Designing a minibinder against an Aha1-like domain

A phenylalanine stands out on a helix of the target, offering a flat, oily face beside two lysines. The rest of the site consists of strands and loops that present a tyrosine, prolines and more charged side chains. The target is an Activator of Hsp90 ATPase homologue 1/2-like C-terminal domain-containing protein from the Bacteroidota/Chlorobiota group, and the binder has 65 residues.

Target sequence: MTSEIISATPDREIVTTRIINETRDLVYSAWSDPDHLKNWWGPKGFTNTFHEFDLRPGGKWSFIMHGPEKGNYPNECEFTKVEKPSLIAWKRFSKPLFQVAVTFDEVSENSTKVVFKMIFDTAEECEKLKPFVVDKNEENFDKLEIELSKMK

Starting binder: MFKEVKASDVKELKEKPIEFTYKGIPAYLFEDKDDNQIIAVNGKIYQIDFNVYGFAEDIVKEILK

Here is the predicted structure of the unmutated complex.
Amino acid sequence: MTSEIISATPDREIVTTRIINETRDLVYSAWSDPDHLKNWWGPKGFTNTFHEFDLRPGGKWSFIMHGPEKGNYPNECEFTKVEKPSLIAWKRFSKPLFQVAVTFDEVSENSTKVVFKMIFDTAEECEKLKPFVVDKNEENFDKLEIELSKMK
Amino acid sequence: MFKEVKASDVKELKEKPIEFTYKGIPAYLFEDKDDNQIIAVNGKIYQIDFNVYGFAEDIVKEILK
């Protein structure tokens, strides 16, 4: 069974949007190529060790995030949708539990709108996490833009 | 967000904790058998009312304010 959840009610979603002045193909490759993704995934100060990255529906994404305060946080995910170059979605099996849908839309020939949507099982969990997540998702996008600048 | 608790109130813990620091102070994130998250820092124990995992460092910052 493949999860089809890429949207829910607004009180169960945390949405981060950014318009990036890079082509959609380049932005998508920063997410789809693990050699790039591992360099920027996570908020400021986090680094990654990837164990598996099988980018296909049902494929496993297993990694450890290393925090700036020396915590090591196992992450276990399964991709649910992969529609190159416009959509990647996955669900988490490690806590906190949520699903993600990220979409990539051309705004112009050299500009891409990225919508990063976190989808929670309940409005209560979404509300509790929102104060911690919003600024960290912006930090993560800042790291993405730095990675993109190195890929050109 | 968090509440200080006694060790006697903590349910059976699952596995080894995630160990981390905040400004050199050691801290530990545990999970009990019912999936409640527990932070131990400065000799005190706190029950957390949501899933913090990768945000545990931010919670310790608030605890130690």
């Amino acid at each position: 069974m493949t999860s089809e959840i890429i949207s829910a009610t607004p009180d169960r979603e945390i949405v981060t949007t950014r318009i990036i002045n890079e082509t959609r193909d380049l932005v998508y490759s920063a997410w789809s190529d693990p050699d790039h993704l591992k360099n920027w995934w996570g908020p400021k100060g986090f680094t990654n060790t990837f164990h598996e990255f099988d980018l296909r529906p049902g494929g496993k994404w297993s990694f450890i995030m290393h925090g700036p305060e020396k915590g090591n946080y196992p992450n276990e995910c399964e991709f649910t949708k992969v529609e190159k170059p416009s959509l990647i979605a996955w669900k988490r099996f490690s806590k906190p539990l949520f699903q993600v849908a990220v979409t990539f839309d051309e705004v112009s020939e050299n500009s891409t709108k990225v919508v990063f949507k976190m989808i929670f099982d309940t409005a209560e969990e979404c509300e509790k996490l929102k104060p911690f997540v919003v600024d960290k998702n912006e930090e993560n996008f800042d790291k993405l833009e730095i990675e993109l600048s190195k890929m050109k | 967000m968090f509440k200080e608790v006694k060790a006697s109130d903590v349910k059976e813990l699952k596995e080894k904790p995630i160990e981390f620091t905040y400004k050199g102070i050691p801290a530990y994130l545990f999970e009990d058998k019912d999936d409640n998250q527990i932070i131990a820092v400065n000799g005190k124990i706190y029950q957390i009312d949501f899933n913090v995992y990768g945000f545990a460092e931010d919670i310790v910052k608030e605890i130690l304010k």

Nobody has measured binding here; every structure and outcome comes from a predictive model. Each round makes one or more swaps in the baseline, the best design so far, and is judged against it. Swaps are always in the binder, and the residues it contacts belong to the target.

1. F20, on the binder's second strand, only brushes the target's E69, K70, G71 and Y73. What does F20->H do? Result: The variant ranks worse and is set aside. The model cannot place it on the target with confidence. Since F20 makes so little contact, it may serve mainly to support the binder's own fold, a job less suited to polar histidine.

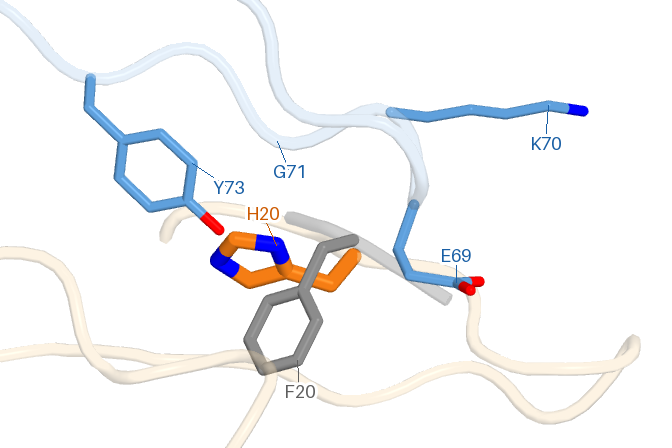
F20->H laid onto the baseline's pose near target E69, K70, G71 and Y73, with the old side chain gray, the new one orange and target residues blue. In every panel, a dashed line is a polar contact in that particular model; some don't hold up in repeat predictions, and the text doesn't count them.

2. F55, in a binder loop, rests against the target's helical residues L129, F132, V133 and K136. How does F55->Y, which adds a hydroxyl, compare? Result: It scores level with the baseline, which stays. Tyrosine keeps L129, F132 and V133 but loses K136. The shared aromatic ring probably does most of the work in this pose.

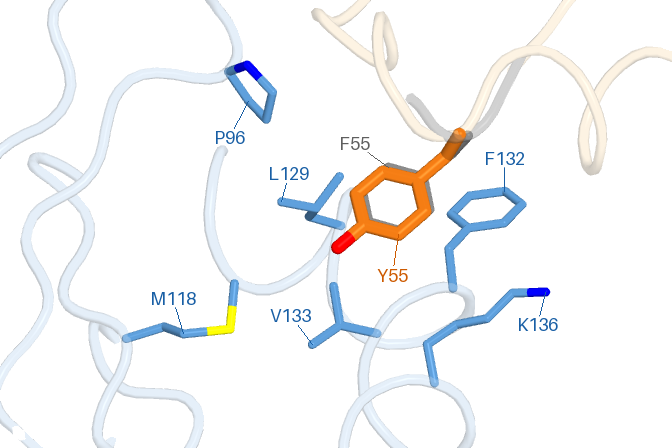
F55->Y with target L129, F132, V133 and K136.

3. On the second strand, I18 leans on the target's Y73, while T21 hydrogen-bonds to the backbone of target E69, partly through its own backbone. What follows from I18->D with T21->E? Result: The pair underperforms in silico and is dropped. No reliable pose emerges. Aspartate is a poor partner for an aromatic face, and glutamate could repel E69, but the two effects cannot be separated.

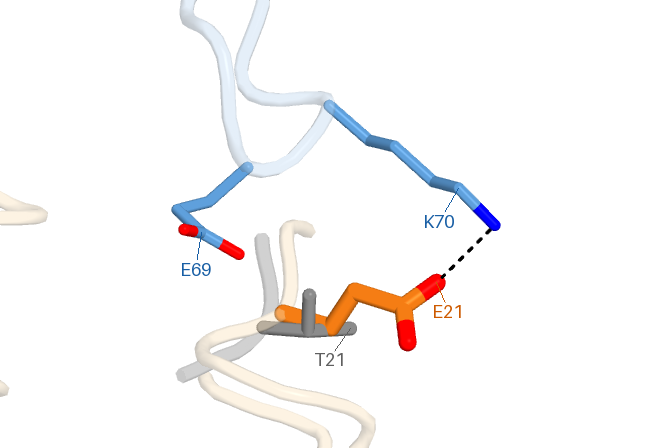
T21->E with target E69 and K70.

4. M1, at the binder's amino terminus, lies against the target's F132. What happens when M1->G removes its side chain? Result: The ranking is essentially unchanged, and M1 stays. Glycine makes no lasting contact with the target. The methionine seems to add little, perhaps because the binder's F50, F55, D58 and I59 also cover F132.

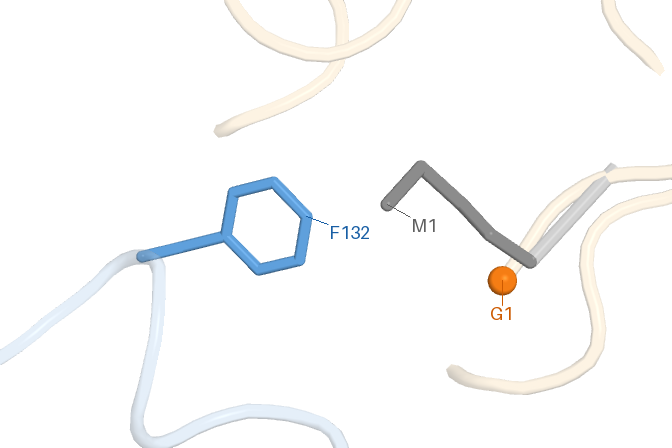
M1->G with target F132.

5. Loop residue F50 sits against the target's K128, L129 and F132. E57, on the binder's helix, touches target E69 and hydrogen-bonds to its backbone and to Y73. Where do F50->D and E57->M lead? Result: The design scores about the same, so neither swap is kept. D50 forms a salt bridge with target K95, while the binder's D35 loses its own, and M57 lies against target P68 and E69. Other hydrogen bonds also shift, so gains and losses may roughly cancel.

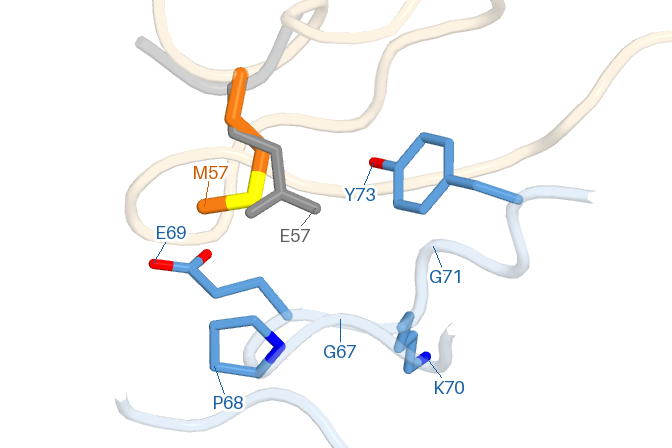
E57->M with target P68, E69 and Y73.

6. Y53, in the binder's loop, contacts the target's Y73, P74 and K95, and nearby F55 meets L129, F132, V133 and K136. How do Y53->M and F55->Y fare together? Result: They rank on a par with the baseline and are not carried forward. M53 touches K95 and P96 instead, while Y55 retains the phenylalanine's partners. This suggests that a ring at position 53 is dispensable.

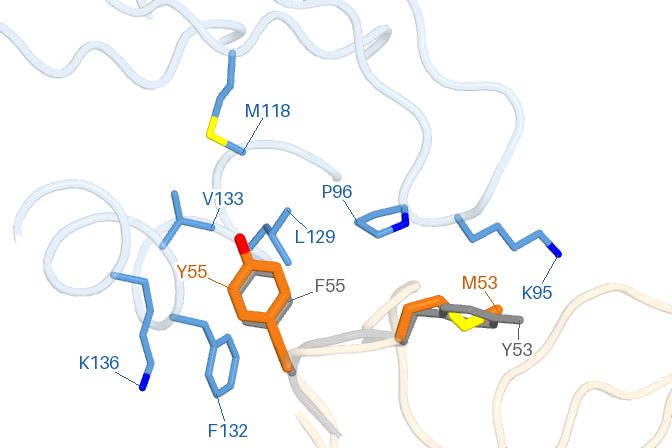
Y53->M and F55->Y with target K95, P96, L129, F132, V133 and K136.

7. F50 covers the target's K128, L129 and F132, and E57 hydrogen-bonds to Y73 and the E69 backbone. What about F50->E with E57->Y? Result: This combination scores below the baseline and is discarded. Its position on the target is uncertain. Round 5 tolerated an acid at 50 and the loss of E57, so the longer glutamate or the bulky tyrosine may be the difficulty.

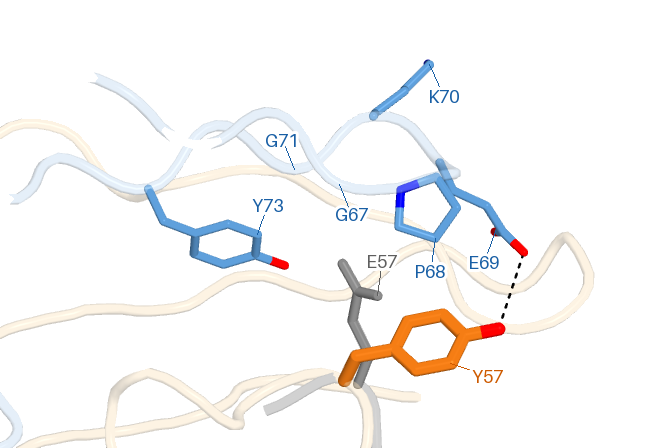
E57->Y with target P68, E69 and Y73.

8. Y53 lays its ring against the target's Y73, P74 and K95. What is the effect of Y53->G, which leaves only backbone? Result: The variant outperforms the baseline in silico and replaces it. G53 merely grazes Y73, K95 and P96, but the binder's F55 now reaches target P96, and D49 presses against target K128. Glycine may give the loop room or flexibility to settle, which methionine in round 6 would not provide.

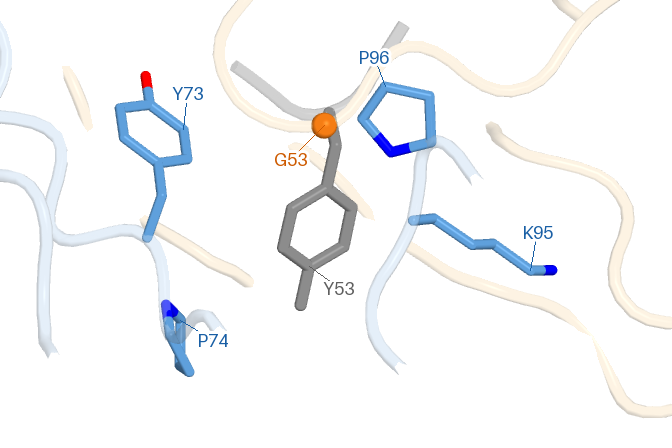
Y53->G with target Y73, P74, K95 and P96.

9. Loop residue G54 hardly meets the target's F46 and Y73. E57 touches target G67, E69 and Y73 and still makes its hydrogen bonds. What comes of G54->I with E57->S? Result: The pair ranks better and becomes the baseline. I54 nestles against target P43, F46, M65 and Y73, while S57 only skims E69. The backbones of binder Y22 and K23 gain hydrogen bonds to E69, and F55 loses P96. Filling a hydrophobic patch is a plausible explanation, as is removing an acid beside E69; neither swap is tested alone.

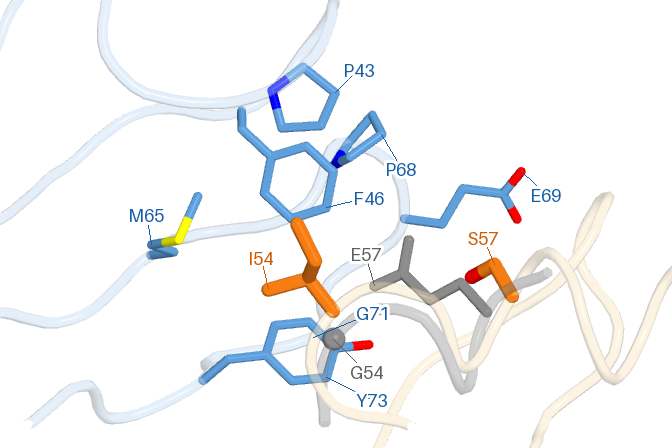
G54->I and E57->S with target P43, F46, M65, E69 and Y73.

10. F55 still contacts the target's L129, F132, V133 and K136, now with I54 as its neighbor. How does F55->Y do in this setting? Result: It scores far below the baseline, and F55 is retained. The model finds no convincing pose, although the same swap was neutral in round 2. The changes at 53, 54 and 57 may have seated the loop so that a hydroxyl no longer has room or access to water.

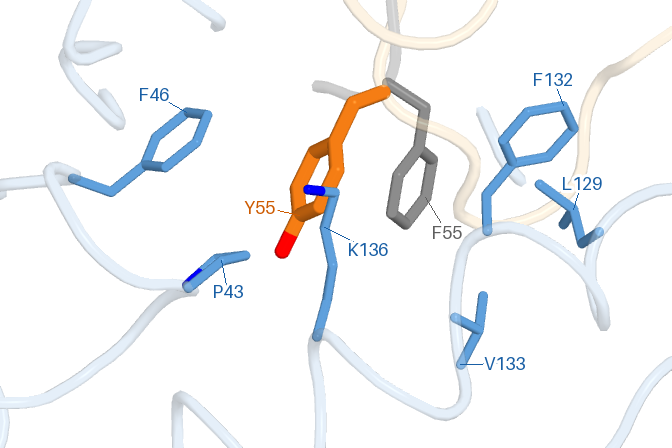
F55->Y laid onto the baseline's pose among target P43, F46, L129, F132, V133 and K136.

11. M1 touches the target's F132, and T21 hydrogen-bonds to the E69 backbone. What do M1->K and T21->S bring? Result: Together they underperform in silico, leaving the baseline in place. K1 has no stable contact, while S21 keeps the bonds to E69. Losing the methionine was harmless in round 4, so the cost might lie in a positive charge near the target's lysines, or in serine's weaker preference for strands.

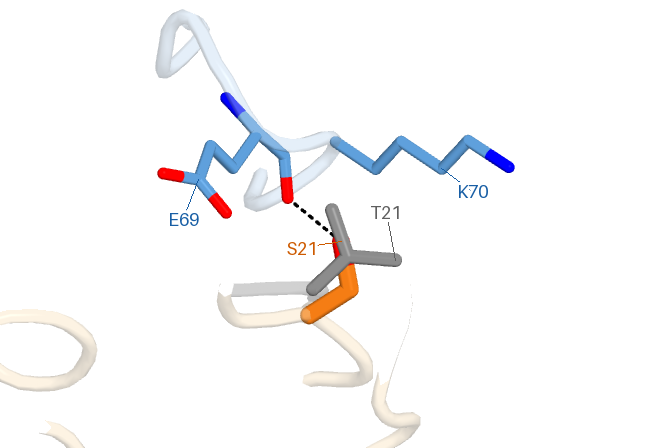
T21->S with target E69 and K70.

12. I18 rests on the target's Y73, and loop residue K23 uses its backbone to hydrogen-bond to target E69. How does I18->E with K23->Y turn out? Result: The design ranks far worse and is abandoned. E18 leaves Y73 for target G71 and N72, hydrogen-bonding to the N72 backbone, while Y23 keeps the bond to E69. As in round 3, an acid at 18 accompanies a decline, hinting that hydrophobic cover for Y73 matters. Losing the lysine's charge near E69 could also contribute.

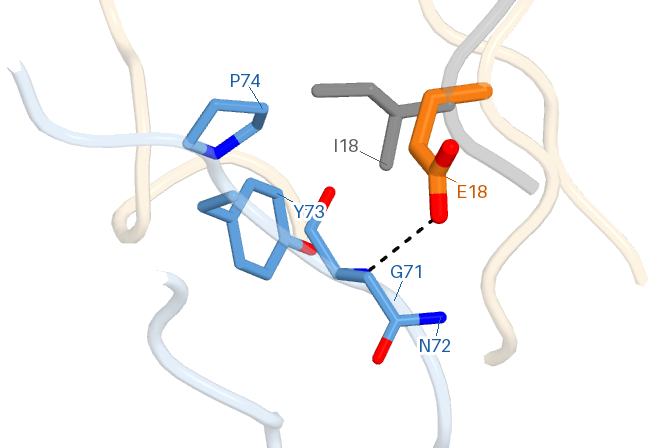
I18->E with target G71, N72, Y73 and P74.

13. Q37, on the binder's fourth strand, makes only glancing contact with the target's K95, and helix residue I59 sits against target F132. What happens with Q37->A and I59->V, both smaller side chains? Result: The pair scores above the baseline, and both swaps are carried forward. A37 has no persistent target contact, V59 still meets F132, and the binder's Y22 loses its backbone bond to E69. These contacts do not explain the gain.

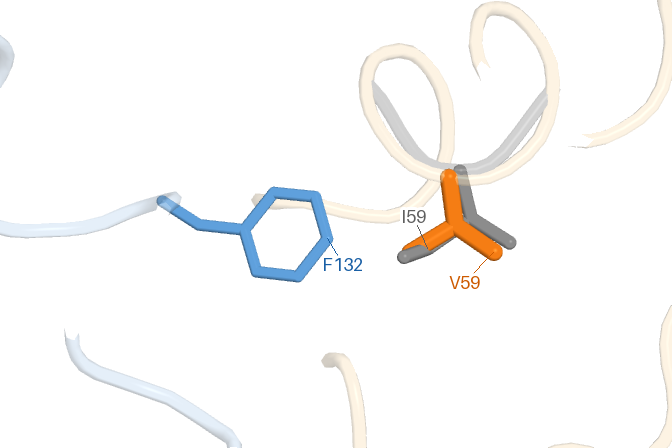
I59->V with target F132.

14. E19, on the second strand, lightly touches the target's K70 and G71, while F55 lies against L129, F132, V133 and K136. What is the outcome of E19->K with F55->Y? Result: The variant scores far below the baseline and is not kept. It has no dependable pose. Given round 10, the tyrosine could account for this alone, so little can be concluded about placing a lysine beside K70.

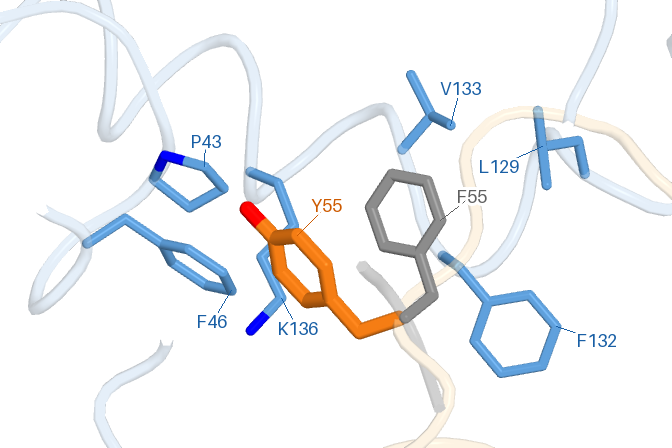
F55->Y laid onto the baseline's pose with target P43, F46, L129, F132, V133 and K136.

15. F20 remains at the fringe of the target's E69, K70, G71 and Y73. How does F20->V, smaller but still hydrophobic, compare? Result: It ranks worse, so F20 stays. Valine brushes the same residues; the binder's E19 gains a salt bridge with target K70, and K23 loses its backbone bond to E69. Taken with round 1, this suggests that the large hydrophobic ring helps hold the strand and the following loop in position.

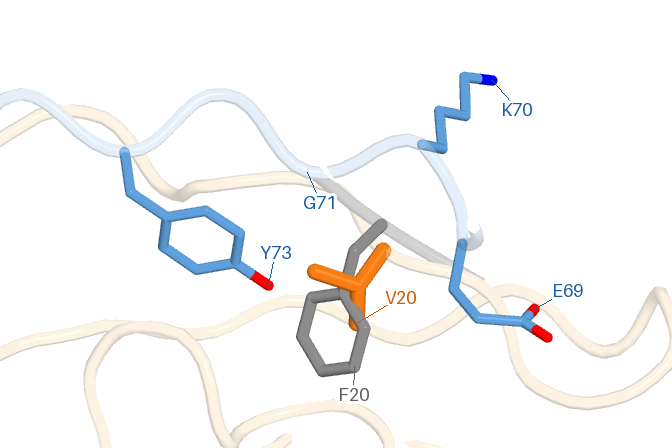
F20->V with target E69, K70, G71 and Y73.

16. T21 now hydrogen-bonds to both the backbone and side chain of target E69 and touches K70. Loop residue N51 lies against target K95 and P96. What do T21->F and N51->Y change? Result: The pair underperforms in silico, and the baseline stands. F21 keeps the backbone pairing and the K70 contact but loses the other bonds to E69, and the binder's S57 loses its hold on E69. Y51 keeps the asparagine's partners. The missing threonine hydroxyl is a likely cause, though crowding by either ring is possible.

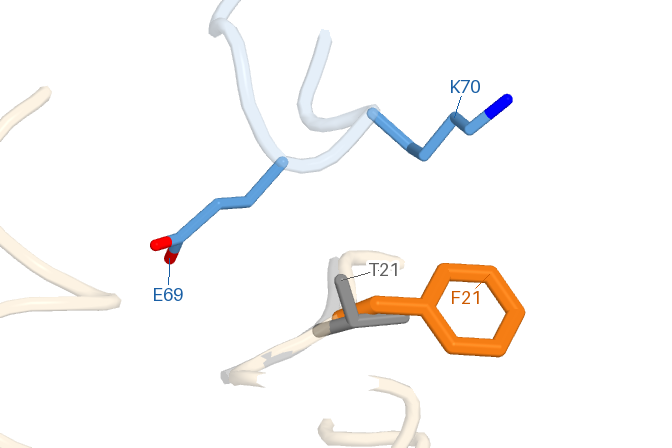
T21->F with target E69 and K70.

The best design overall comes from round 13 and carries Q37->A, Y53->G, G54->I, E57->S and I59->V. It ranks far better than the start, and its predicted interface is confident.

Final binder: MFKEVKASDVKELKEKPIEFTYKGIPAYLFEDKDDNAIIAVNGKIYQIDFNVGIFASDVVKEILK

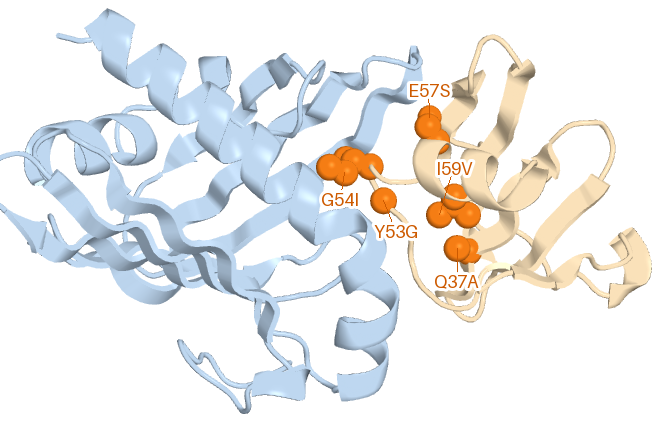
The whole final complex, with the target pale blue, the binder pale orange and side chains that differ from the start as orange spheres.

The predictions favor a binder that covers two hydrophobic areas of this target. At the helix bearing L129, F132 and V133, they favor phenylalanine at binder position 55, accompanied by F50 and a small hydrophobic residue at 59. At the patch formed by target P43, F46, M65 and Y73, they favor isoleucine at 54, next to glycine at 53 and with a small serine at 57, while I18 also covers Y73. Of the retained swaps, only Y53->G is shown to help by itself.

Polar contacts surround these areas. The binder's T21 and the backbone of K23 hold target E69, with F20 apparently supporting them. Binder acids pair with target lysines: E31 and D35 with K95, D49 with K128, and D58 with K136, although no swap tests these directly.

The predictions argue against tyrosine at 55 once the neighboring residues are remodelled, and against histidine or valine at 20. With less certainty, because those swaps come in pairs, they also disfavor acids at 18, a bulky ring at 57 and replacing the threonine at 21.